User: What is the target, and where is the binding site?

Model: It is 6,7-dimethyl-8-ribityllumazine synthase, a riboflavin biosynthesis enzyme from Candidatus Sysuiplasma superficiale. The site spans a helix, a neighboring strand and nearby loops. All structures and outcomes here come from computation, not measurement.

User: Here is the target: MPGRTKARAAIVCSEFNEEITSRMFSRATERCRENGMAVTATCIVPGAFDIPLFLDLLLSRRDVDCAITLGAIVKGDTDHDSVIAREVASSVVGLSLKHGKPVALGISGPGMTWEQASDRAEEYAVRAADAAMKMTLTLRKMRRARRRNAE

The starting binder is a nanobody: QVQLVESGGGLVQAGGSLRLSCAASGRTLSMMVMGWFRQAPGKEREFVAAINSPGDETYYADSVKGRFTISRDNAKNTVYLQMNSLKPEDTAVYYCAAYLEFIVNKVDADSADYWGQGTQVTVSS

In silico complex, binder last:
Amino acid sequence: MPGRTKARAAIVCSEFNEEITSRMFSRATERCRENGMAVTATCIVPGAFDIPLFLDLLLSRRDVDCAITLGAIVKGDTDHDSVIAREVASSVVGLSLKHGKPVALGISGPGMTWEQASDRAEEYAVRAADAAMKMTLTLRKMRRARRRNAE
Amino acid sequence: QVQLVESGGGLVQAGGSLRLSCAASGRTLSMMVMGWFRQAPGKEREFVAAINSPGDETYYADSVKGRFTISRDNAKNTVYLQMNSLKPEDTAVYYCAAYLEFIVNKVDADSADYWGQGTQVTVSS
């Protein structure tokens, strides 16, 4: 049935650079609704480095099929922007594999100015929401095919 | 680090209307789920209404559905409760609550991260 909930998503959003990330959060939530995804859990965390812990918690839930991570790492926020971005991305991928659930990376940067990150905030959010939906549907199709073959 | 201040309470006759406001300072509410709770004398604090962060999904206690409307204006960092067709049973202190985390069907008092001080609503017969 068109219009029924197709997937249930969790969103974990950093509040560091909140002027940018709040727009990302709003646009991702709106895009999820446009895609027929229900947002069943959300969590706001202090910074991008804090995302993996709460992502792990939310991915363990039975009413979460996928997750979307949102954040903005602006050039010059710390001396270690590139390291933080790399470690968070690596952790997010590891958590996706650990739980067998898609996780979309909607964290802008490193290497963007504040203006660049701000100008592209909604773009990153929409791409993350769309990726989460596409990955979830593909994963379900592949799992359904495996069950049918194992019968 | 978030301070929530309710306003708009007062004395009103049954059948009347009031609009409550909850304004925030210290940080923006735009990513938070917001709720209204109330506590009558000698009763437990009870859920009234909640609204998701974009403002496009709302939830109401059965006792207020159809009479109360929750809304938000993220640009003004404010949440509202429009209360129509007020009854003496609506008499209570009304509290605004904010949530850094939201789980569907689990908006309860114990999970709120921030509370306002409350505003008194008195509905006379």
């Amino acid at each position: 049935m068109p219009g029924r909930t197709k997937a249930r998503a969790a969103i974990v959003c950093s509040e560091f650079n909140e002027e940018i990330t709040s727009r990302m959060f709003s646009r991702a939530t709106e895009r999820c609704r446009e895609n027929g995804m229900a947002v069943t859990a959300t969590c706001i965390v202090p910074g991008a480095f804090d995302i993996p812990l709460f992502l792990d918690l939310l991915l363990s839930r039975r009413d979460v099929d996928c997750a979307i991570t949102l954040g903005a790492i602006v050039k010059g926020d710390t001396d270690h922007d590139s390291v933080i971005a790399r470690e968070v991305a690596s952790s997010v991928v590891g958590l996706s594999l650990k739980h067998g659930k898609p996780v979309a990376l909607g964290i802008s940067g490193p290497g963007m100015t504040w203006e660049q990150a701000s100008d592209r905030a909604e773009e990153y959010a929409v791409r993350a929401a769309d990726a989460a939906m596409k990955m979830t549907l593909t994963l379900r199709k592949m799992r359904r095919a495996r069950r049918r073959n194992a019968e | 680090q978030v301070q929530l201040v309710e306003s708009g309470g007062g004395l009103v006759q049954a059948g009347g209307s009031l609009r409550l406001s909850c304004a925030a300072s210290g940080r923006t509410l735009s990513m938070m789920v917001m709720g209204w709770f109330r506590q009558a004398p000698g009763k437990e604090r009870e859920f009234v209404a909640a609204i998701n962060s974009p403002g496009d999904e709302t939830y109401y206690a059965d006792s207020v559905k159809g009479r109360f409307t929750i809304s938000r204006d993220n640009a003004k960092n404010t949440v509202y409760l429009q209360m129509n067709s007020l009854k003496p049973e609506d008499t209570a202190v009304y509290y605004c609550a904010a949530y850094l985390e939201f789980i569907v069907n689990k908006v309860d008092a114990d999970s709120a991260d921030y509370w306002g001080q409350g505003t008194q609503v008195t509905v006379s017969s």

How do they meet?

Model: Numbering runs sequentially along each chain, without an antibody scheme. In CDR3, binder residues L100, F102 and V104 form backbone hydrogen bonds with the target's strand at I44, T42 and T40. In CDR1, M31 packs against the target's E15, E18, S22, F25 and I44. Binder R27 and D56 form salt bridges with target E15 and R33, respectively. Each design is compared with the best so far, the incumbent.

User: What do the binder mutations L29K and G55S do?

Model: The design comes out far behind in the prediction, with no reliable pose. Neither original residue has a steady target contact, so contacts don't explain it.

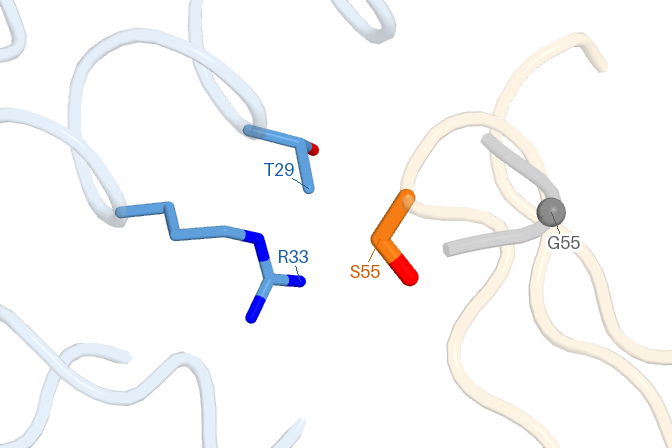
G55S, overlaid on the earlier pose near target T29 and R33, with the old side chain gray, the new orange and the target blue. Only one of the repeated predictions is pictured each time, with dashes for its possible hydrogen bonds; the discussion ignores those that don't recur across predictions.

User: And E57D with L100F?

Model: This is a predicted loss. D57 gains a salt bridge with target R33, and F100 keeps leucine's contacts with target I44, but binder I103 loses its packing on target A41.

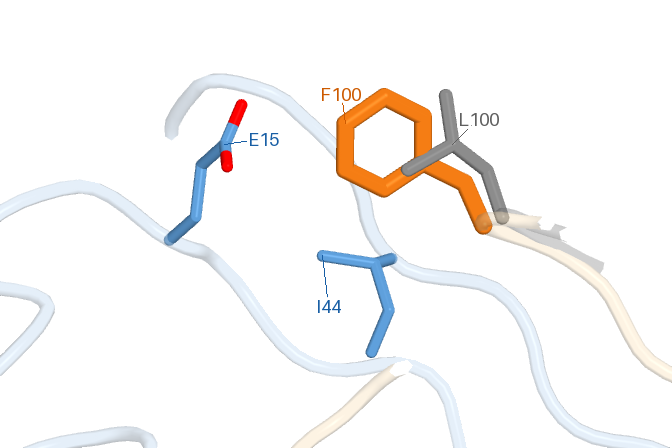
L100F beside target E15 and I44.

User: What about R27G, T28S and S30Y in CDR1?

Model: The calculation strongly disfavors them and finds no convincing pose. Glycine cannot keep R27's salt bridge with target E15, and serine trims the side chain that packed on target E18. Tyrosine adds bulk where S30 grazed target S22. Any of these could contribute.

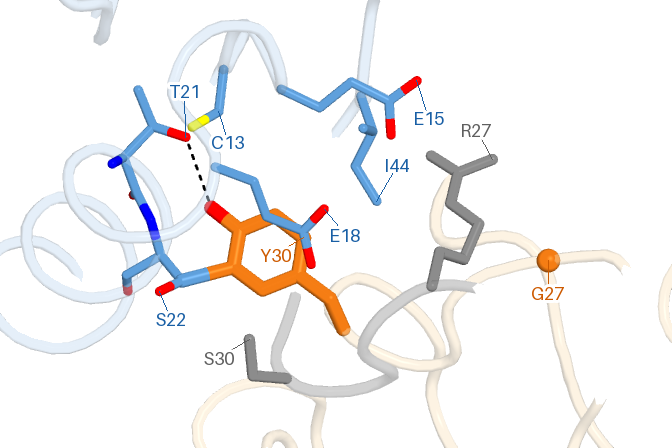
S30Y and R27G near target E15, E18 and S22.

User: How do D56G, E57D and L100K fare?

Model: They come out about level in the prediction, so the incumbent stays. Neither G56 nor D57 steadily touches the target, and K100 keeps only the backbone bond to target I44. The lost salt bridge with target R33 appears dispensable in this combination.

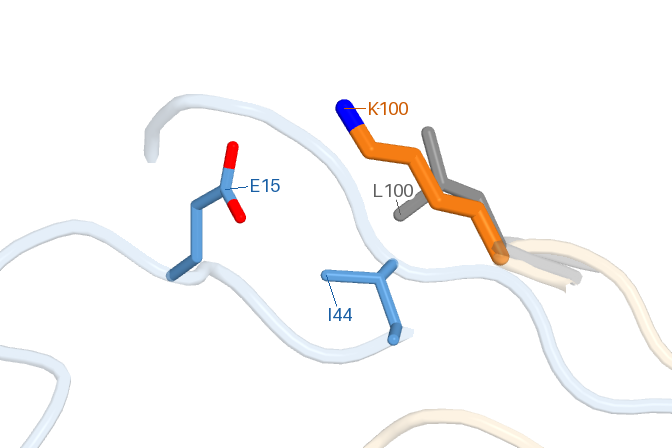
L100K with target E15 and I44.

User: And L100K with M31V?

Model: That design is less likely to bind, by the model, and its pose is uncertain. Short, branched valine probably cannot match methionine's reach from the target's helix to its strand.

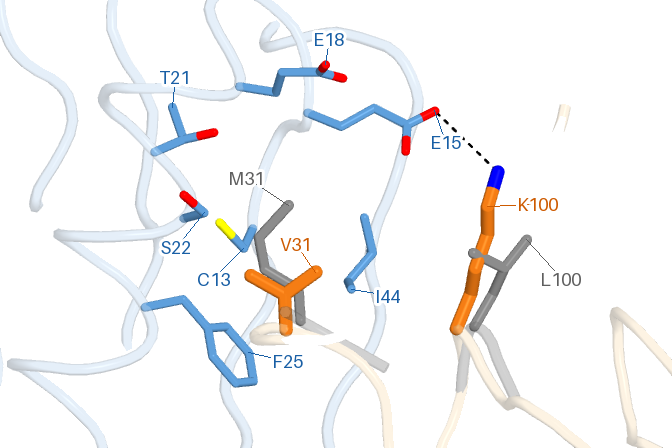
M31V and L100K near target E15, S22, F25 and I44.

User: What happens with P54F and L100A?

Model: The result is a large predicted loss, without a trustworthy pose. P54 packed on target T29 and L100 on target I44. An oversized ring at the first site or a shortened side chain at the second could be responsible.

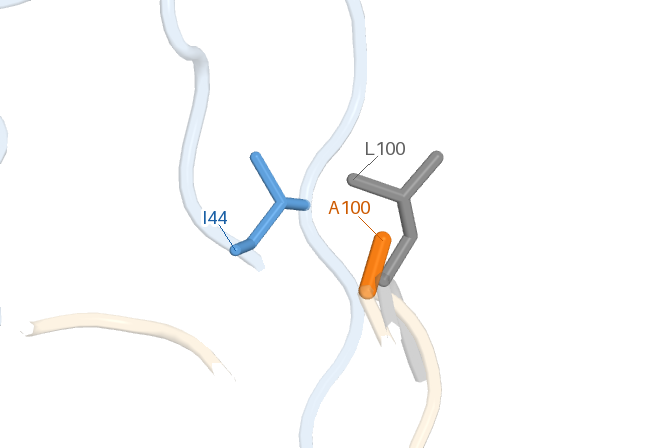
L100A next to target I44.

User: How about S53N and F102M?

Model: The nanobody is predicted to bind more weakly. N53 packs on target F25, which serine only brushed, and M102 keeps the backbone pairing with target T42 while adding a hydrogen bond to it. Binder I103 loses target A41, though, and the added contacts bring no net benefit.

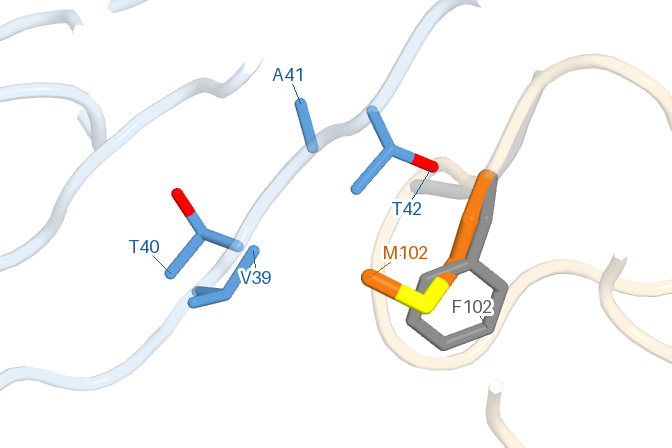
F102M near target V39, T40, A41 and T42.

User: And R27V with I103P?

Model: They fall far behind in the prediction, and no dependable pose emerges. Valine cannot form the salt bridge with target E15. Proline replaces a side chain packed on target A41 and R61, and its ring may distort the paired CDR3 backbone.

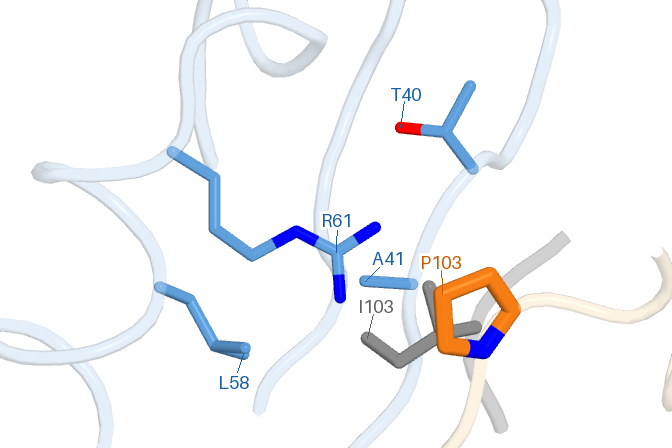
I103P among target T40, A41, L58 and R61.

User: What do E57A and L100E do?

Model: The calculation disfavors them. Position 57 has no steady contact before or after. E100 keeps the backbone bond to target I44 but loses the packing, and its negative charge lies near target E15, suggesting repulsion.

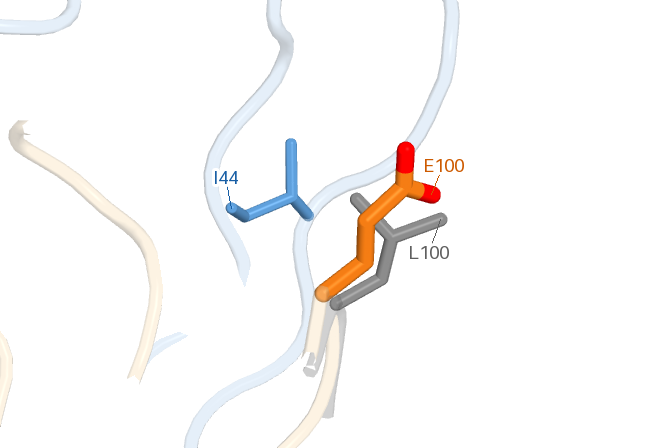
L100E beside target I44.

User: What about R27Q, M32Y and L100W?

Model: By the model, binding becomes less likely. Q27 reduces the salt bridge with target E15 to a hydrogen bond, which may be the cost. Position 32 trades a faint contact with target I44 for one with E15, and W100 merely preserves leucine's contacts.

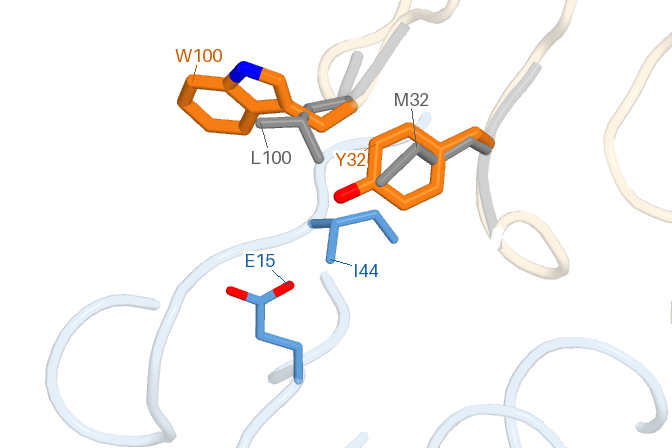
L100W and M32Y near target E15 and I44.

User: And D56A with F102L?

Model: Weaker binding is predicted. A56 loses the salt bridge and packing with target R33, while L102 keeps the backbone bond to target T42. Elsewhere, binder P54 gains packing on target S26, and L100 loses it on target I44.

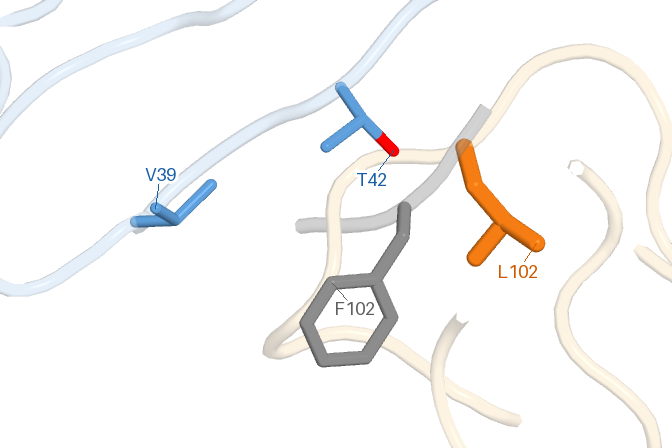
F102L with target V39 and T42.

User: How do E57D and E101L fare?

Model: They come out ahead in the prediction, and both carry forward. E101 only skimmed target T42 and C43, whereas L101 packs on C43, whose nonpolar side chain plausibly suits leucine. D57 forms a salt bridge with target R33, and binder I103 loses target A41. Those two changes also appeared with L100F, which points toward L101 without isolating it.

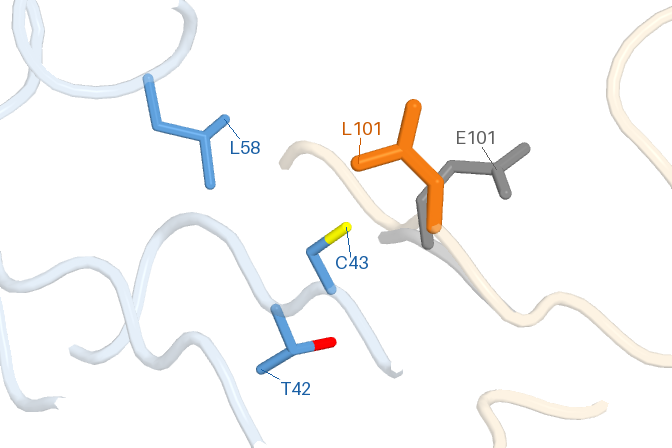
E101L beside target T42, C43 and L58.

User: What do L29K and L100K do to that incumbent?

Model: They give a predicted gain and are both kept. K29, like leucine, has no steady contact. K100 retains the bond and packing with target I44 and adds a salt bridge with target E15. Binder T28 gains packing and a hydrogen bond with that glutamate, while M31 loses target E18. Lysine's long, positively tipped chain seems well suited here, although its earlier combinations brought no gain.

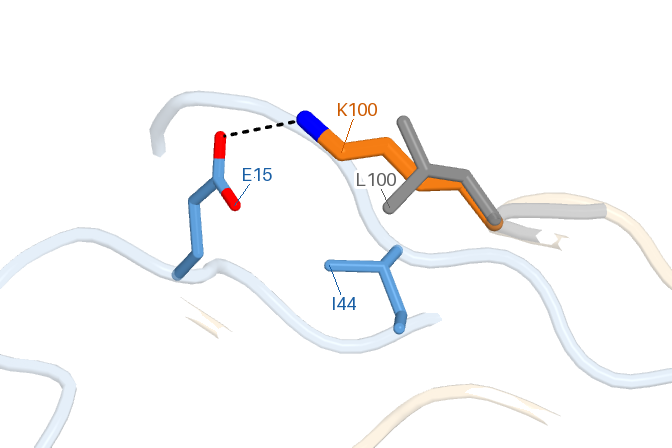
L100K alongside target E15 and I44.

User: And K100Q with I103W?

Model: This design comes out behind in the prediction. W103 extends the packing from target R61 to A41 and L58. However, Q100 loses both the salt bridge with target E15 and the packing on I44, and binder T28 loses its hydrogen bond. Those losses may outweigh the larger ring's contacts.

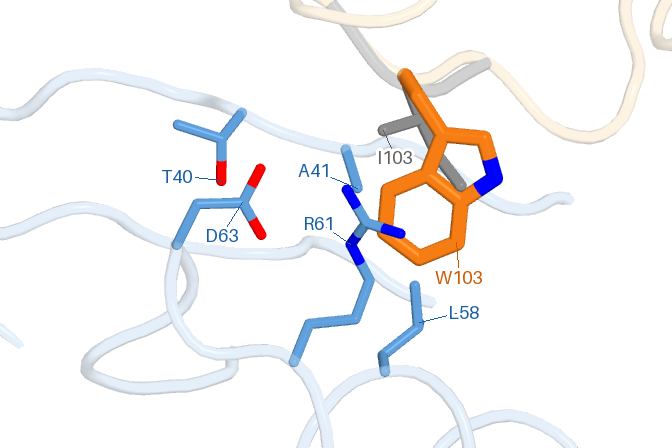
I103W among target A41, L58 and R61.

User: What about N52I and P54A?

Model: The prediction is essentially unchanged, so neither is adopted. N52 hardly reached target T29, while I52 packs on target F25, T29, V39 and T42. A54 gives up proline's packing on T29, and binder D56 and T28 lose their salt bridge and hydrogen bond, respectively. Gains and losses may cancel.

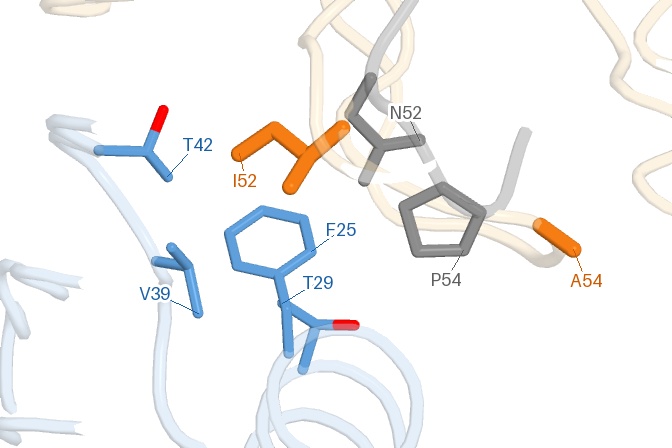
N52I and P54A near target F25, T29, V39 and T42.

User: And N52I with V104A and N105S?

Model: The calculation favors this design, making it the incumbent. Nonpolar I52 packs on target V39 and T42, and A104 keeps valine's contacts with target T40. S105 hydrogen-bonds to target R61 as well as D63, asparagine's partner. Binder D57 gains a bond to the backbone of target V39, though T28 loses its bond to target E15. No single mutation can take the credit.

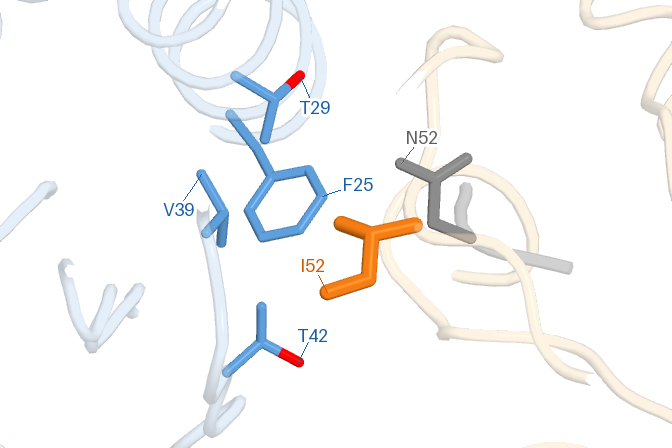
N52I with target F25, T29, V39 and T42.

User: What do R27N and I103F do?

Model: Predicted binding is far weaker, with no clear pose. In the incumbent, R27 bonds to the backbone of target E15 and forms a salt bridge with target E18, and asparagine lacks its reach and charge. Phenylalanine may also fit poorly where I103 packed on target L58 and R61.

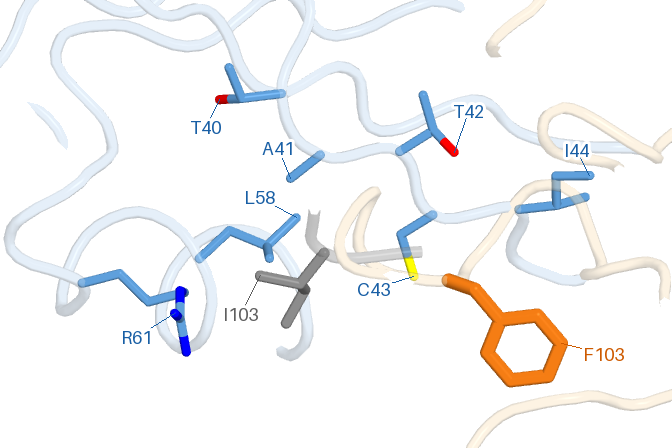
I103F, overlaid on the earlier pose near target A41, L58 and R61.

User: Which design is best overall?

Model: The one carrying L29K, N52I, E57D, L100K, E101L, V104A and N105S. It comes out far ahead of the start in the prediction, with a confidently modelled interface.

Its sequence is: QVQLVESGGGLVQAGGSLRLSCAASGRTKSMMVMGWFRQAPGKEREFVAAIISPGDDTYYADSVKGRFTISRDNAKNTVYLQMNSLKPEDTAVYYCAAYKLFIASKVDADSADYWGQGTQVTVSS

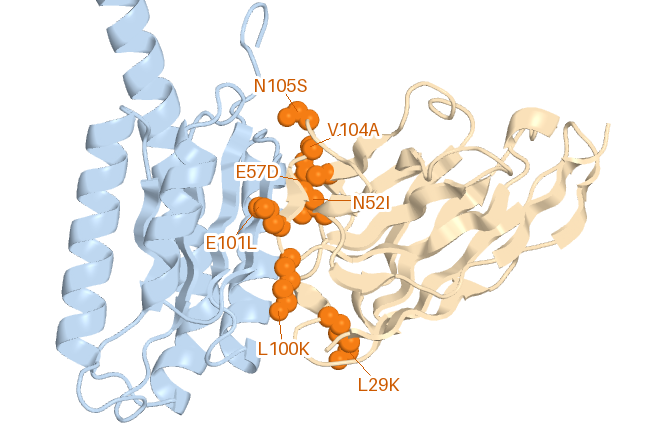
The final complex, with the target pale blue, the binder pale orange and mutated side chains as orange spheres.

User: What does this target want from a binder?

Model: The predictions favor a CDR3 whose backbone pairs with target I44, T42 and T40 through positions 100, 102 and 104. Around that pairing, they favor nonpolar side chains: M31 across the target's helix and strand, I52 on target V39 and T42, L101 on target C43, and I103 on target L58 and R61.

Positive R27 and K100 suit the target's acidic E18 and E15. Small, polar S105 suits target R61 and D63, while D56 complements target R33 but seems less essential.

Designs that replace R27, F102 or I103, shorten M31, or put an acidic or aromatic residue at 100 all fall behind in the prediction. Each also carries other mutations, so these are cautions rather than isolated effects.